# Side-chain changes in a minibinder against PipB2

The secreted effector protein PipB2 from Alphaproteobacteria poses a mixed chemical problem. Its sequence, possibly a single domain, joins a greasy stretch to a polar, highly charged region, and a partner must compensate for the water it displaces from any polar group. The binder here is a helical protein of 83 residues.

Target sequence: MLKYLSYIYIIIMVLTTSSYTYAYNENDLNKLLQNNECINCDLSEADLKKLNLVGANLEGSNLDKANLWRANLEGANLTNCSFEGANLRRVNLQNTNLDNSSFRWAIIRHALMDGATARNTDFRKAGIRKTSFKNVILCNSNMKYGIDNSGCEK

Starting binder: DLEKEYKRLMKLFLEGFKIAADNPDDDNNSDAERSLLALALKLMKKIKESGFDDLYKKADSALEAFNQGELKEGHISEFDENN

Folding the sequences together gives this model.
């Protein structure tokens, strides 16, 4: 009980002391939901949890702080995307193209990533516990421990 | 003093994160955890835009420790007043 009051208090304090900038573009969200495609879109802070986005094309899109909890993005084109601070817990990213993307500050716990490519991708400061990068091409990717060049030959 | 206000707010966020870390919950608190992290990252952006570079570095290090499951009281004490 008291622990949740601490969370609520912090949320209220930031909401009352902050000026809001623009969040996601409503037209862009509608394009994604209708067409399974949204290139160079603003989907920041969008609620996309549990959505079926299999094979979606989101190339170049801003998904910063978006909620993708348990979303299915299998086979999606996620090149040149930003997921900074996004919630990707239990997301399915199998067989995705993550090349040239940023996951800085993202929560990628319990995610499925087998078969993904993530060349030139920034995972610094991401929460990656319980997520396997086995069978992920990481060529020139920034990890907590430095640059990982595994899979550059593929 | 804007820097002192940001320092106090960051301390409050980290205290909330420490409570969450001390009581692990993988599924039921996902929305709360996301909301707290998103708000903390918005605060860090304001700190950086205000030119408070030392405070930004401390906040960045503490939030990284939280995201990695490594947040400790030593990270939070960096935001005590007059420290």
């Amino acid at each position: 009980m008291l622990k949740y009051l601490s969370y609520i208090y912090i949320i209220i304090m930031v909401l009352t002391t902050s000026s809001y900038t623009y969040a996601y573009n409503e037209n862009d969200l509608n394009k994604l939901l209708q067409n399974n495609e949204c290139i160079n879109c603003d989907l920041s802070e969008a609620d996309l949890k549990k959505l079926n986005l299999v094979g979606a094309n989101l190339e170049g899109s801003n998904l910063d702080k978006a909620n993708l909890w348990r979303a299915n993005l299998e086979g999606a084109n996620l090149t040149n995307c930003s997921f900074e601070g996004a919630n990707l817990r239990r997301v399915n990213l199998q067989n995705t193209n993550l090349d040239n993307s940023s996951f800085r500050w993202a929560i990628i716990r319990h995610a499925l990533m087998d078969g993904a490519t993530a060349r030139n991708t920034d995972f610094r400061k991401a929460g990656i516990r319980k997520t396997s990068f086995k069978n992920v091409i990481l060529c020139n990717s920034n990890m907590k421990y430095g640059i990982d060049n595994s899979g550059c030959e593929k | 003093d804007l820097e002192k206000e940001y320092k106090r707010l960051m301390k409050l966020f980290l205290e909330g994160f420490k409570i969450a870390a001390d009581n692990p919950d993988d599924d039921n608190n996902s929305d709360a955890e996301r909301s707290l992290l998103a708000l903390a990252l918005k605060l860090m952006k304001k700190i950086k835009e205000s030119g408070f570079d030392d405070l930004y570095k401390k906040a960045d290090s503490a939030l990284e420790a939280f995201n990695q499951g490594e947040l400790k009281e030593g990270h939070i004490s960096e935001f005590d007043e007059n420290n």

All structures are modelled, and all effects on binding are predicted from them rather than measured. Each variant mutates the current lead, the best binder so far, and only improvements are carried forward.

## 1. Leucine 41 to isoleucine

Binder Leu41 lies in helix 2, with unknown contacts because the starting design cannot be placed reliably on the target. The isoleucine variant's predicted interaction loses strength against the current lead. Its placement is also uncertain, so contacts offer no explanation.

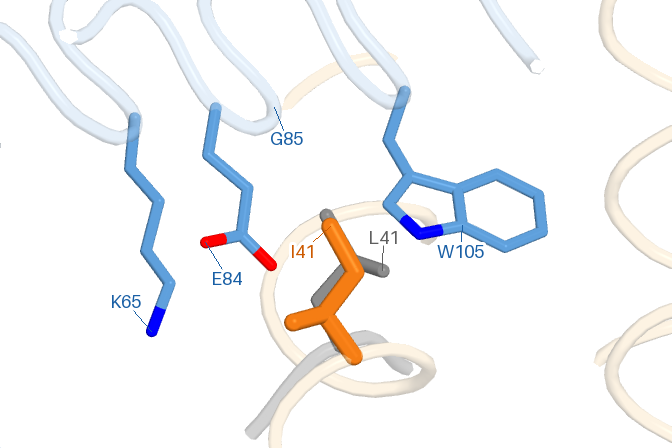
Leucine 41 to isoleucine, with the old side chain gray, the new one orange, and target Lys65, Glu84, Gly85 and Trp105 blue. Throughout, dashed lines are the polar contacts of just the one model drawn; only those that persist from model to model count as bonds in the text.

## 2. Aspartate 60 to glutamate

This mutation lengthens an acid in helix 3 that has no assigned partner. It is likely neutral for binding relative to the current lead. The complex remains ill defined, though the conserved charge may explain the tolerance.

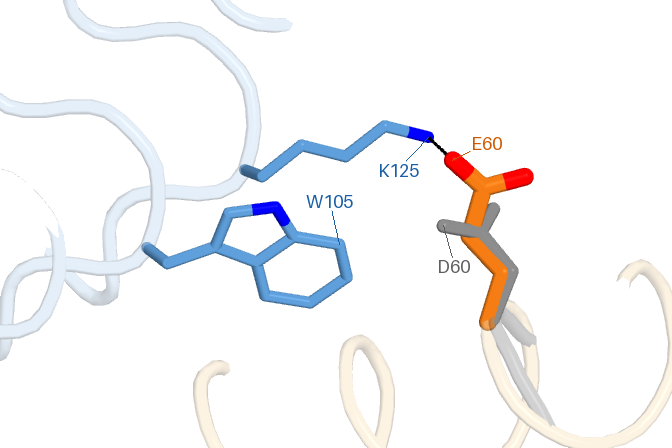
Aspartate 60 to glutamate near target Trp105 and Lys125, with the old binder laid onto the new pose.

## 3. Aspartate 60 to asparagine

The same acid becomes a neutral amide of similar size. The variant shows a predicted loss of affinity. No contacts can be trusted, but the contrast with glutamate suggests that charge matters here.

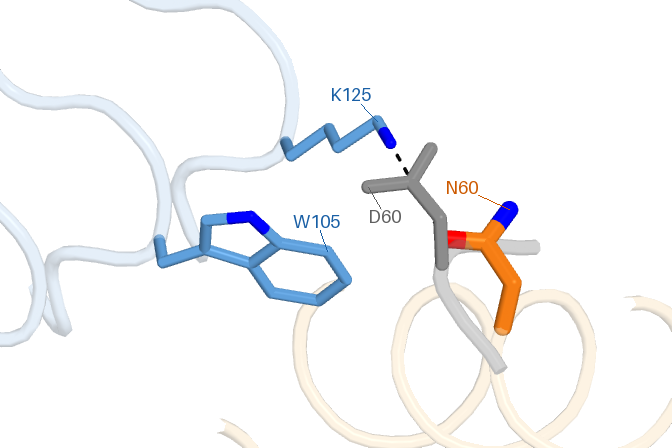
Aspartate 60 to asparagine near target Trp105 and Lys125.

## 4. Asparagine 67 to tryptophan

Binder Asn67 in helix 3, its partners undetermined, becomes a bulky aromatic. Against the current lead, the computed outcome is negative for binding. Bulk or loss of the amide could be responsible, but the geometry is too uncertain to tell.

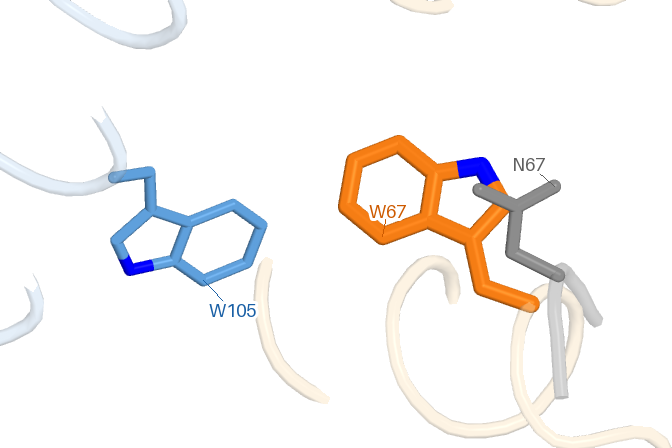
Asparagine 67 to tryptophan near target Trp105, with the old binder laid onto the new pose.

## 5. Glycine 16 to phenylalanine, methionine 44 to phenylalanine, aspartate 60 to leucine

Here each helix receives a hydrophobic side chain at a position without established contacts. Predicted binding is diminished. The binder still finds no dependable placement, and the three effects cannot be separated.

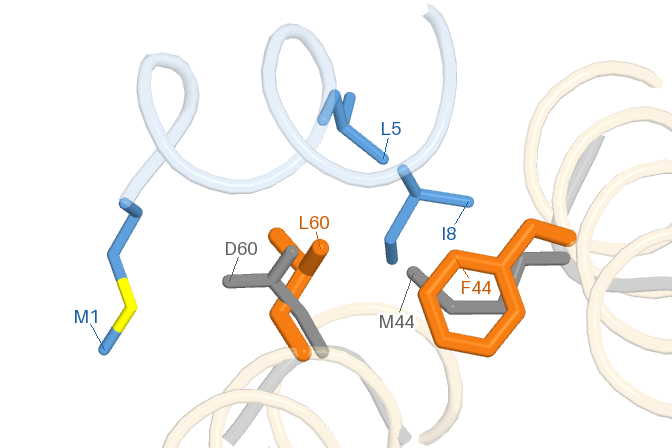
Aspartate 60 to leucine and methionine 44 to phenylalanine with target Met1, Leu5 and Ile8, the old binder laid onto the new pose.

## 6. Leucine 9 to lysine, leucine 37 to methionine, phenylalanine 66 to tyrosine

These mutations fall in helices 1, 2 and 3 respectively, again without known partners. Together they are predicted to enhance affinity greatly, and the variant becomes the current lead.

The binder now adopts a defined position. Its Met37 rests against target Gly85 and Ile107, its Tyr66 only grazes target Arg109, and its Lys9 has no consistent partner. Flexible methionine may fit that surface better than branched leucine, but no variant isolates its contribution.

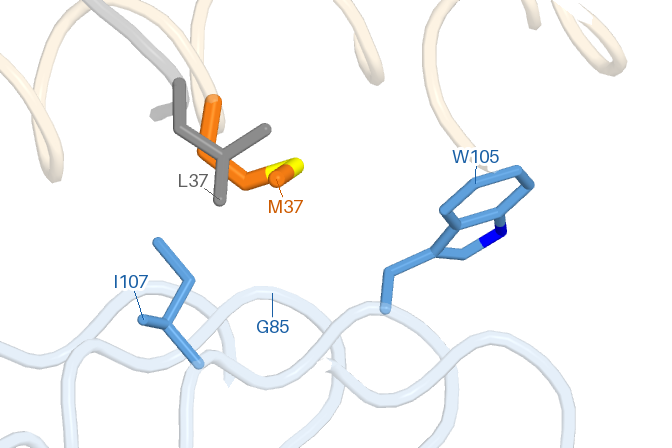
Leucine 37 to methionine near target Gly85, Trp105 and Ile107.

## 7. Lysine 42 to aspartate

Binder Lys42 in helix 2 forms a salt bridge with target Glu45 and lies against target Lys65. With aspartate, the modelled interaction gains strength, and this variant takes the lead.

Asp42 pairs with target Lys65, plausibly turning repulsion between lysines into attraction. Binder Glu64 also gains a salt bridge to target Lys125, and binder Gln68 reaches target Lys144.

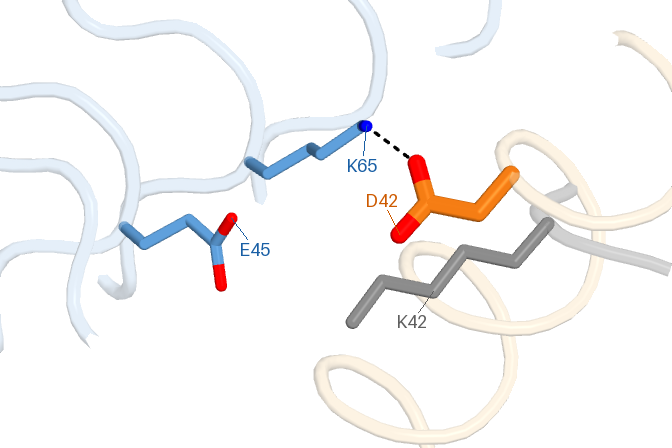
Lysine 42 to aspartate near target Glu45 and Lys65.

## 8. Leucine 12 to phenylalanine, aspartate 25 to alanine, leucine 41 to alanine

Binder Leu12 in helix 1 touches target Met13, loop residue Asp25 pairs with target Arg89, and Leu41 meets target Trp105. The combination is likely very detrimental to binding. The defined placement disappears, perhaps because a salt bridge and hydrophobic packing are removed together, although the added ring could also contribute.

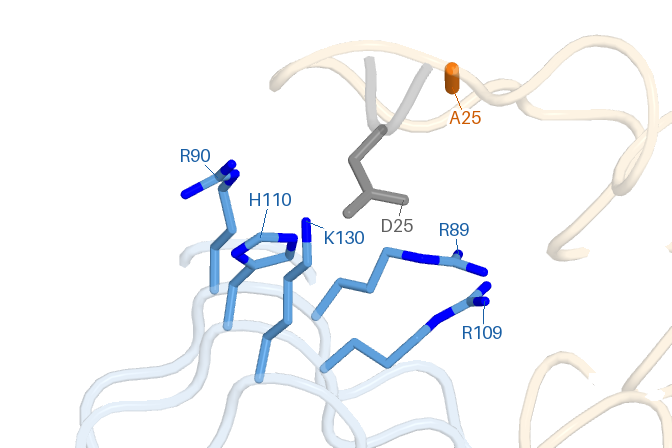
Aspartate 25 to alanine near target Arg89, Arg90, Arg109, His110 and Lys130.

## 9. Aspartate 27 to valine

Asp27, in the same binder loop, leans on target Trp69. The variant's predicted affinity is about level with the current lead, so it is set aside. Val27 touches target Trp69 and Lys49, suggesting that this packing needs no charge. Binder Leu12 gains contact with target Tyr9, while binder Glu33 loses its salt bridge to target Arg109.

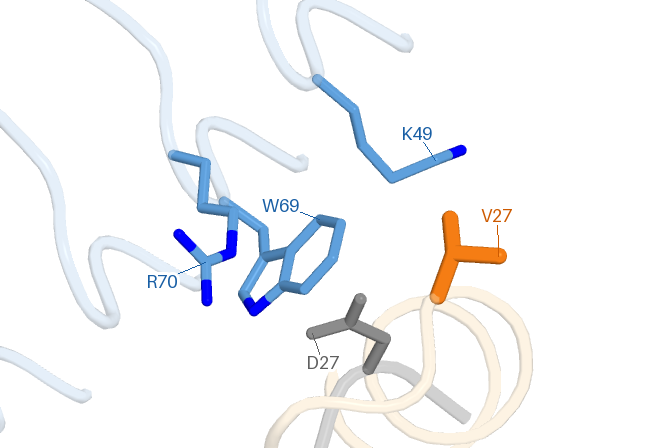
Aspartate 27 to valine near target Lys49, Trp69 and Arg70.

## 10. Arginine 34 to phenylalanine

Binder Arg34 in helix 2 pairs with target Glu45, hydrogen-bonds to the target Lys65 backbone, and lies along target Lys65, Ala66, Asn67 and Asn87. The computed outcome is strongly negative for binding.

Phenylalanine keeps much of the packing but neither polar link, and binder Asp31 loses its hydrogen bond to target Asn67. New contacts, including a salt bridge from binder Asp27 to target Arg90, apparently cannot offset placing a nonpolar ring on this polar patch.

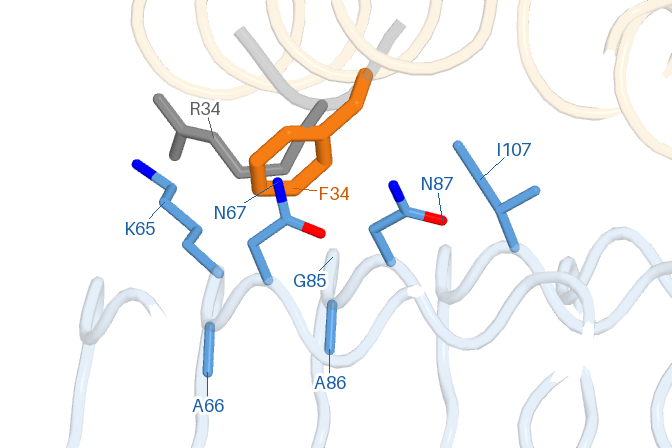
Arginine 34 to phenylalanine near target Lys65, Ala66, Asn67 and Asn87.

## 11. Aspartate 60 to leucine

Here leucine alone replaces binder Asp60, which now touches target Trp105 and forms a salt bridge with target Lys125. Predicted binding is sharply diminished.

Leucine keeps the tryptophan contact but forfeits the bridge, and binder Glu33 separates from target Arg109. Since glutamate is tolerated in the starting design and asparagine is not, negative charge seems the likely requirement.

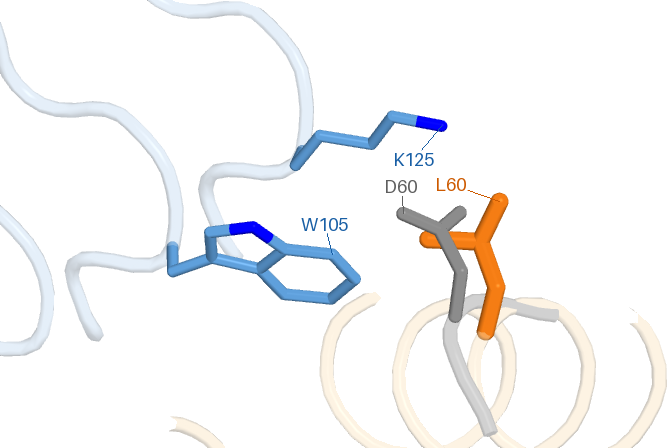
Aspartate 60 to leucine near target Trp105 and Lys125.

## 12. Aspartate 26 to glycine, glutamate 64 to aspartate, glutamine 68 to histidine

Binder loop residue Asp26 brushes target Lys3. In helix 3, Glu64 touches target Trp105 and pairs with target Lys125, while Gln68 hydrogen-bonds to the target Ala126 backbone and meets target Lys144. The mutations are together predicted to reduce affinity.

Asp64 and His68 retain the packing but lose the polar links, possibly through altered reach. That may outweigh a new backbone hydrogen bond from Gly26 to target Arg89 and a salt bridge from binder Asp27 to target Arg90.

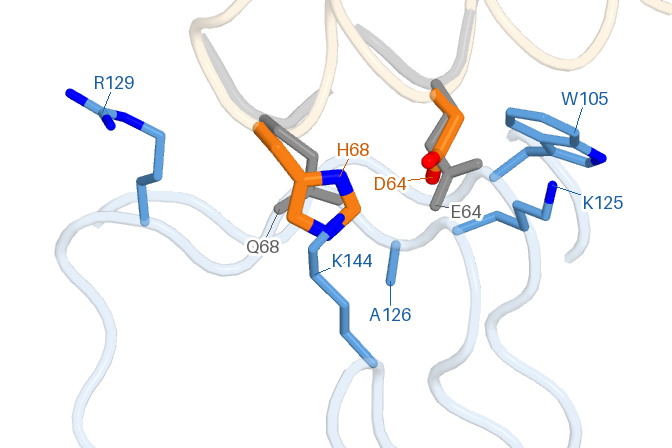
Glutamate 64 to aspartate and glutamine 68 to histidine near target Trp105, Lys125, Ala126 and Lys144.

## 13. Serine 30 to leucine

Binder Ser30 in helix 2 sits against target Trp69, its backbone hydrogen-bonded to target Asn87. The leucine variant's modelled interaction loses much strength.

Leu30 touches target Trp69 and Arg89, but the hydrogen bond disappears, as do salt bridges from binder Asp31 and Arg34 to target Lys49 and Glu45. The larger side chain probably pries its neighbours away.

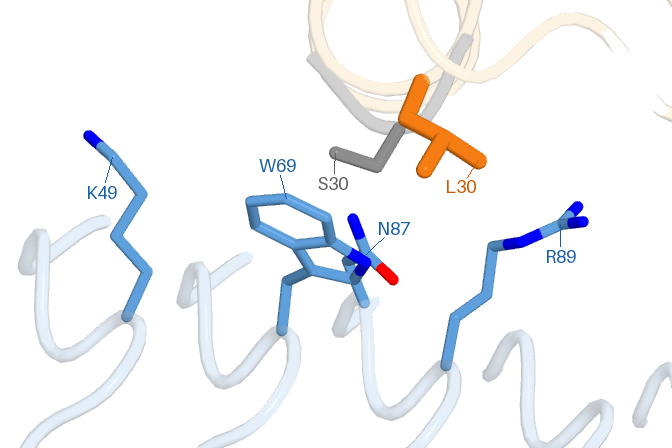
Serine 30 to leucine near target Lys49, Trp69, Asn87 and Arg89.

## 14. Alanine 38 to threonine

Binder Ala38 in helix 2 abuts target Lys65. Threonine is likely highly detrimental to binding. The contact persists, while binder Arg34 loses its bridge to target Glu45. A branched side chain may crowd the site or suit the helix poorly, but the contacts do not fully explain so large a penalty.

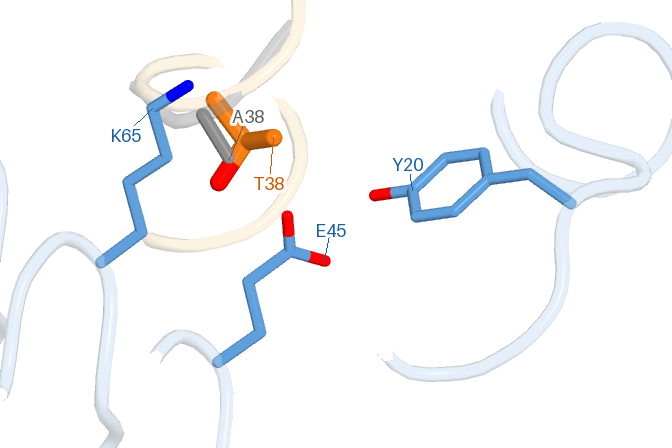
Alanine 38 to threonine near target Tyr20, Glu45 and Lys65.

## 15. Aspartate 25 to asparagine, asparagine 29 to phenylalanine, methionine 37 to phenylalanine

In the binder loop, Asp25 pairs with target Arg89 and Asn29 skims it, while Met37 in helix 2 covers target Gly85 and Ile107. The variant shows a predicted loss of affinity.

The binder shifts: Asn25 has no stable partner, Phe29 meets target Tyr7, and Phe37 moves onto target Trp105. Helix 3 gains hydrogen bonds, but binder Ser30 leaves target Trp69 and Asn87. Both lost charge and added bulk may contribute.

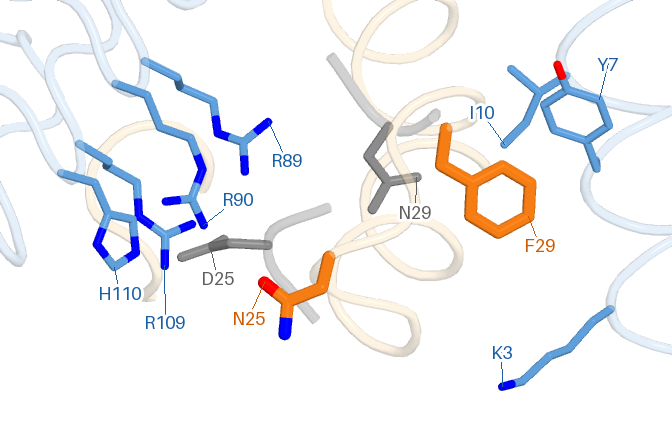
Aspartate 25 to asparagine and asparagine 29 to phenylalanine near target Tyr7, Arg89, Arg90 and Arg109.

## 16. Asparagine 67 to tyrosine

Binder Asn67 now hydrogen-bonds to the backbone of target Trp105 and Lys125, and nestles against target Ala126 and Gly127. The computed outcome is strongly negative for binding.

Tyrosine keeps the bond to target Trp105 and gains packing around it, but loses the other bond. The binder shifts, breaking salt bridges made by its Glu33 and Arg34. Together with the tryptophan result, this suggests a site suited to a compact amide.

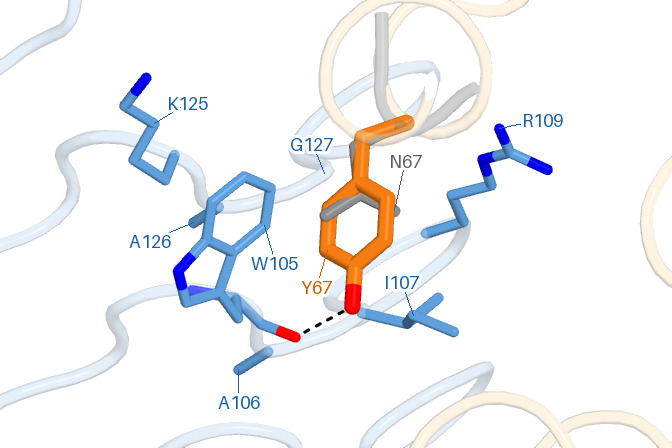
Asparagine 67 to tyrosine near target Trp105, Ile107, Lys125 and Gly127.

## 17. Phenylalanine 13 to leucine

Binder Phe13 in helix 1 contacts target Thr17. Compared with the current lead, leucine is predicted to enhance affinity, and it is retained.

Binder Leu13, Lys9 and Leu12 all settle against target Leu15, and binder Asn23 reaches target Tyr4. The smaller side chain may let the helices fit more closely. Binder Arg34 loses contact with target Glu45 and Ala66, so its salt bridge appears dispensable and is unlikely to explain the earlier penalties alone.

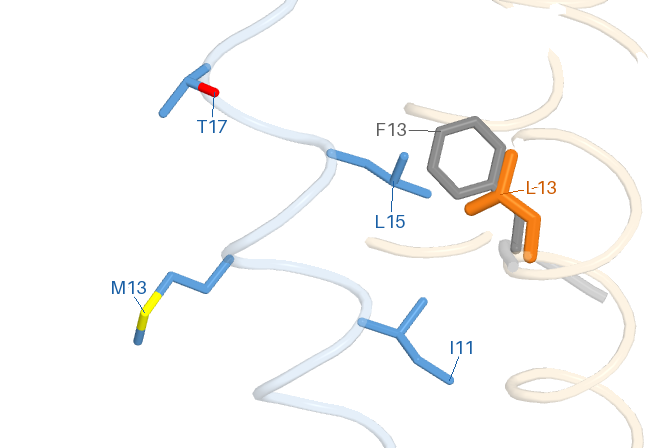
Phenylalanine 13 to leucine near target Ile11, Met13, Leu15 and Thr17.

## What the predictions favor

Variant 17 is the best design overall, with predicted binding far better than the start and a confidently modelled interface. It carries the new residues Lys9, Leu13, Met37, Asp42 and Tyr66.

Final binder: DLEKEYKRKMKLLLEGFKIAADNPDDDNNSDAERSLMALALDLMKKIKESGFDDLYKKADSALEAYNQGELKEGHISEFDENN

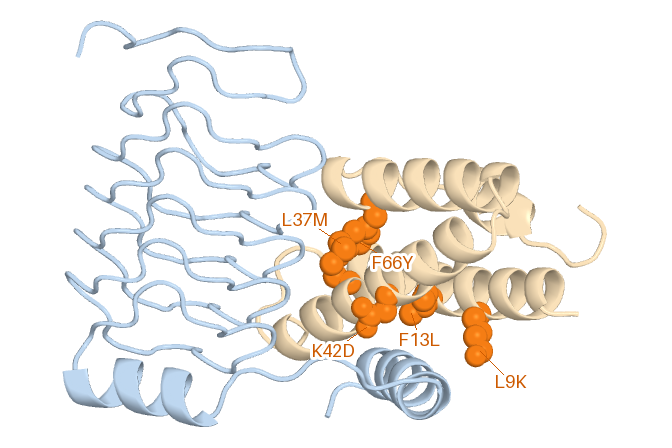
The final complex, with the target pale blue, the binder pale orange, and side chains that differ from the start as orange spheres.

The predictions favor aliphatic side chains against the target's hydrophobic helix, supplied by binder Leu12, Leu13, Ile19, Leu36 and Leu39. Binder Met37 and Leu41 extend this packing to target Ile107 and Trp105.

Against the target's basic loops they favor acids, most clearly at binder positions 42 and 60, opposite target Lys65 and Lys125. Binder Asp25, Asp27, Asp31 and Glu33 add salt bridges, although position 27 tolerates valine. Hydrogen-bond donors suit the target's exposed backbone, as binder Arg34 and Asn67 illustrate, and binder positions 30 and 38 fare best with small residues.

The changes to avoid, by these predictions, are removing the charge at binder position 60, enlarging 30 or 38, and placing aromatic rings at 34 or 67.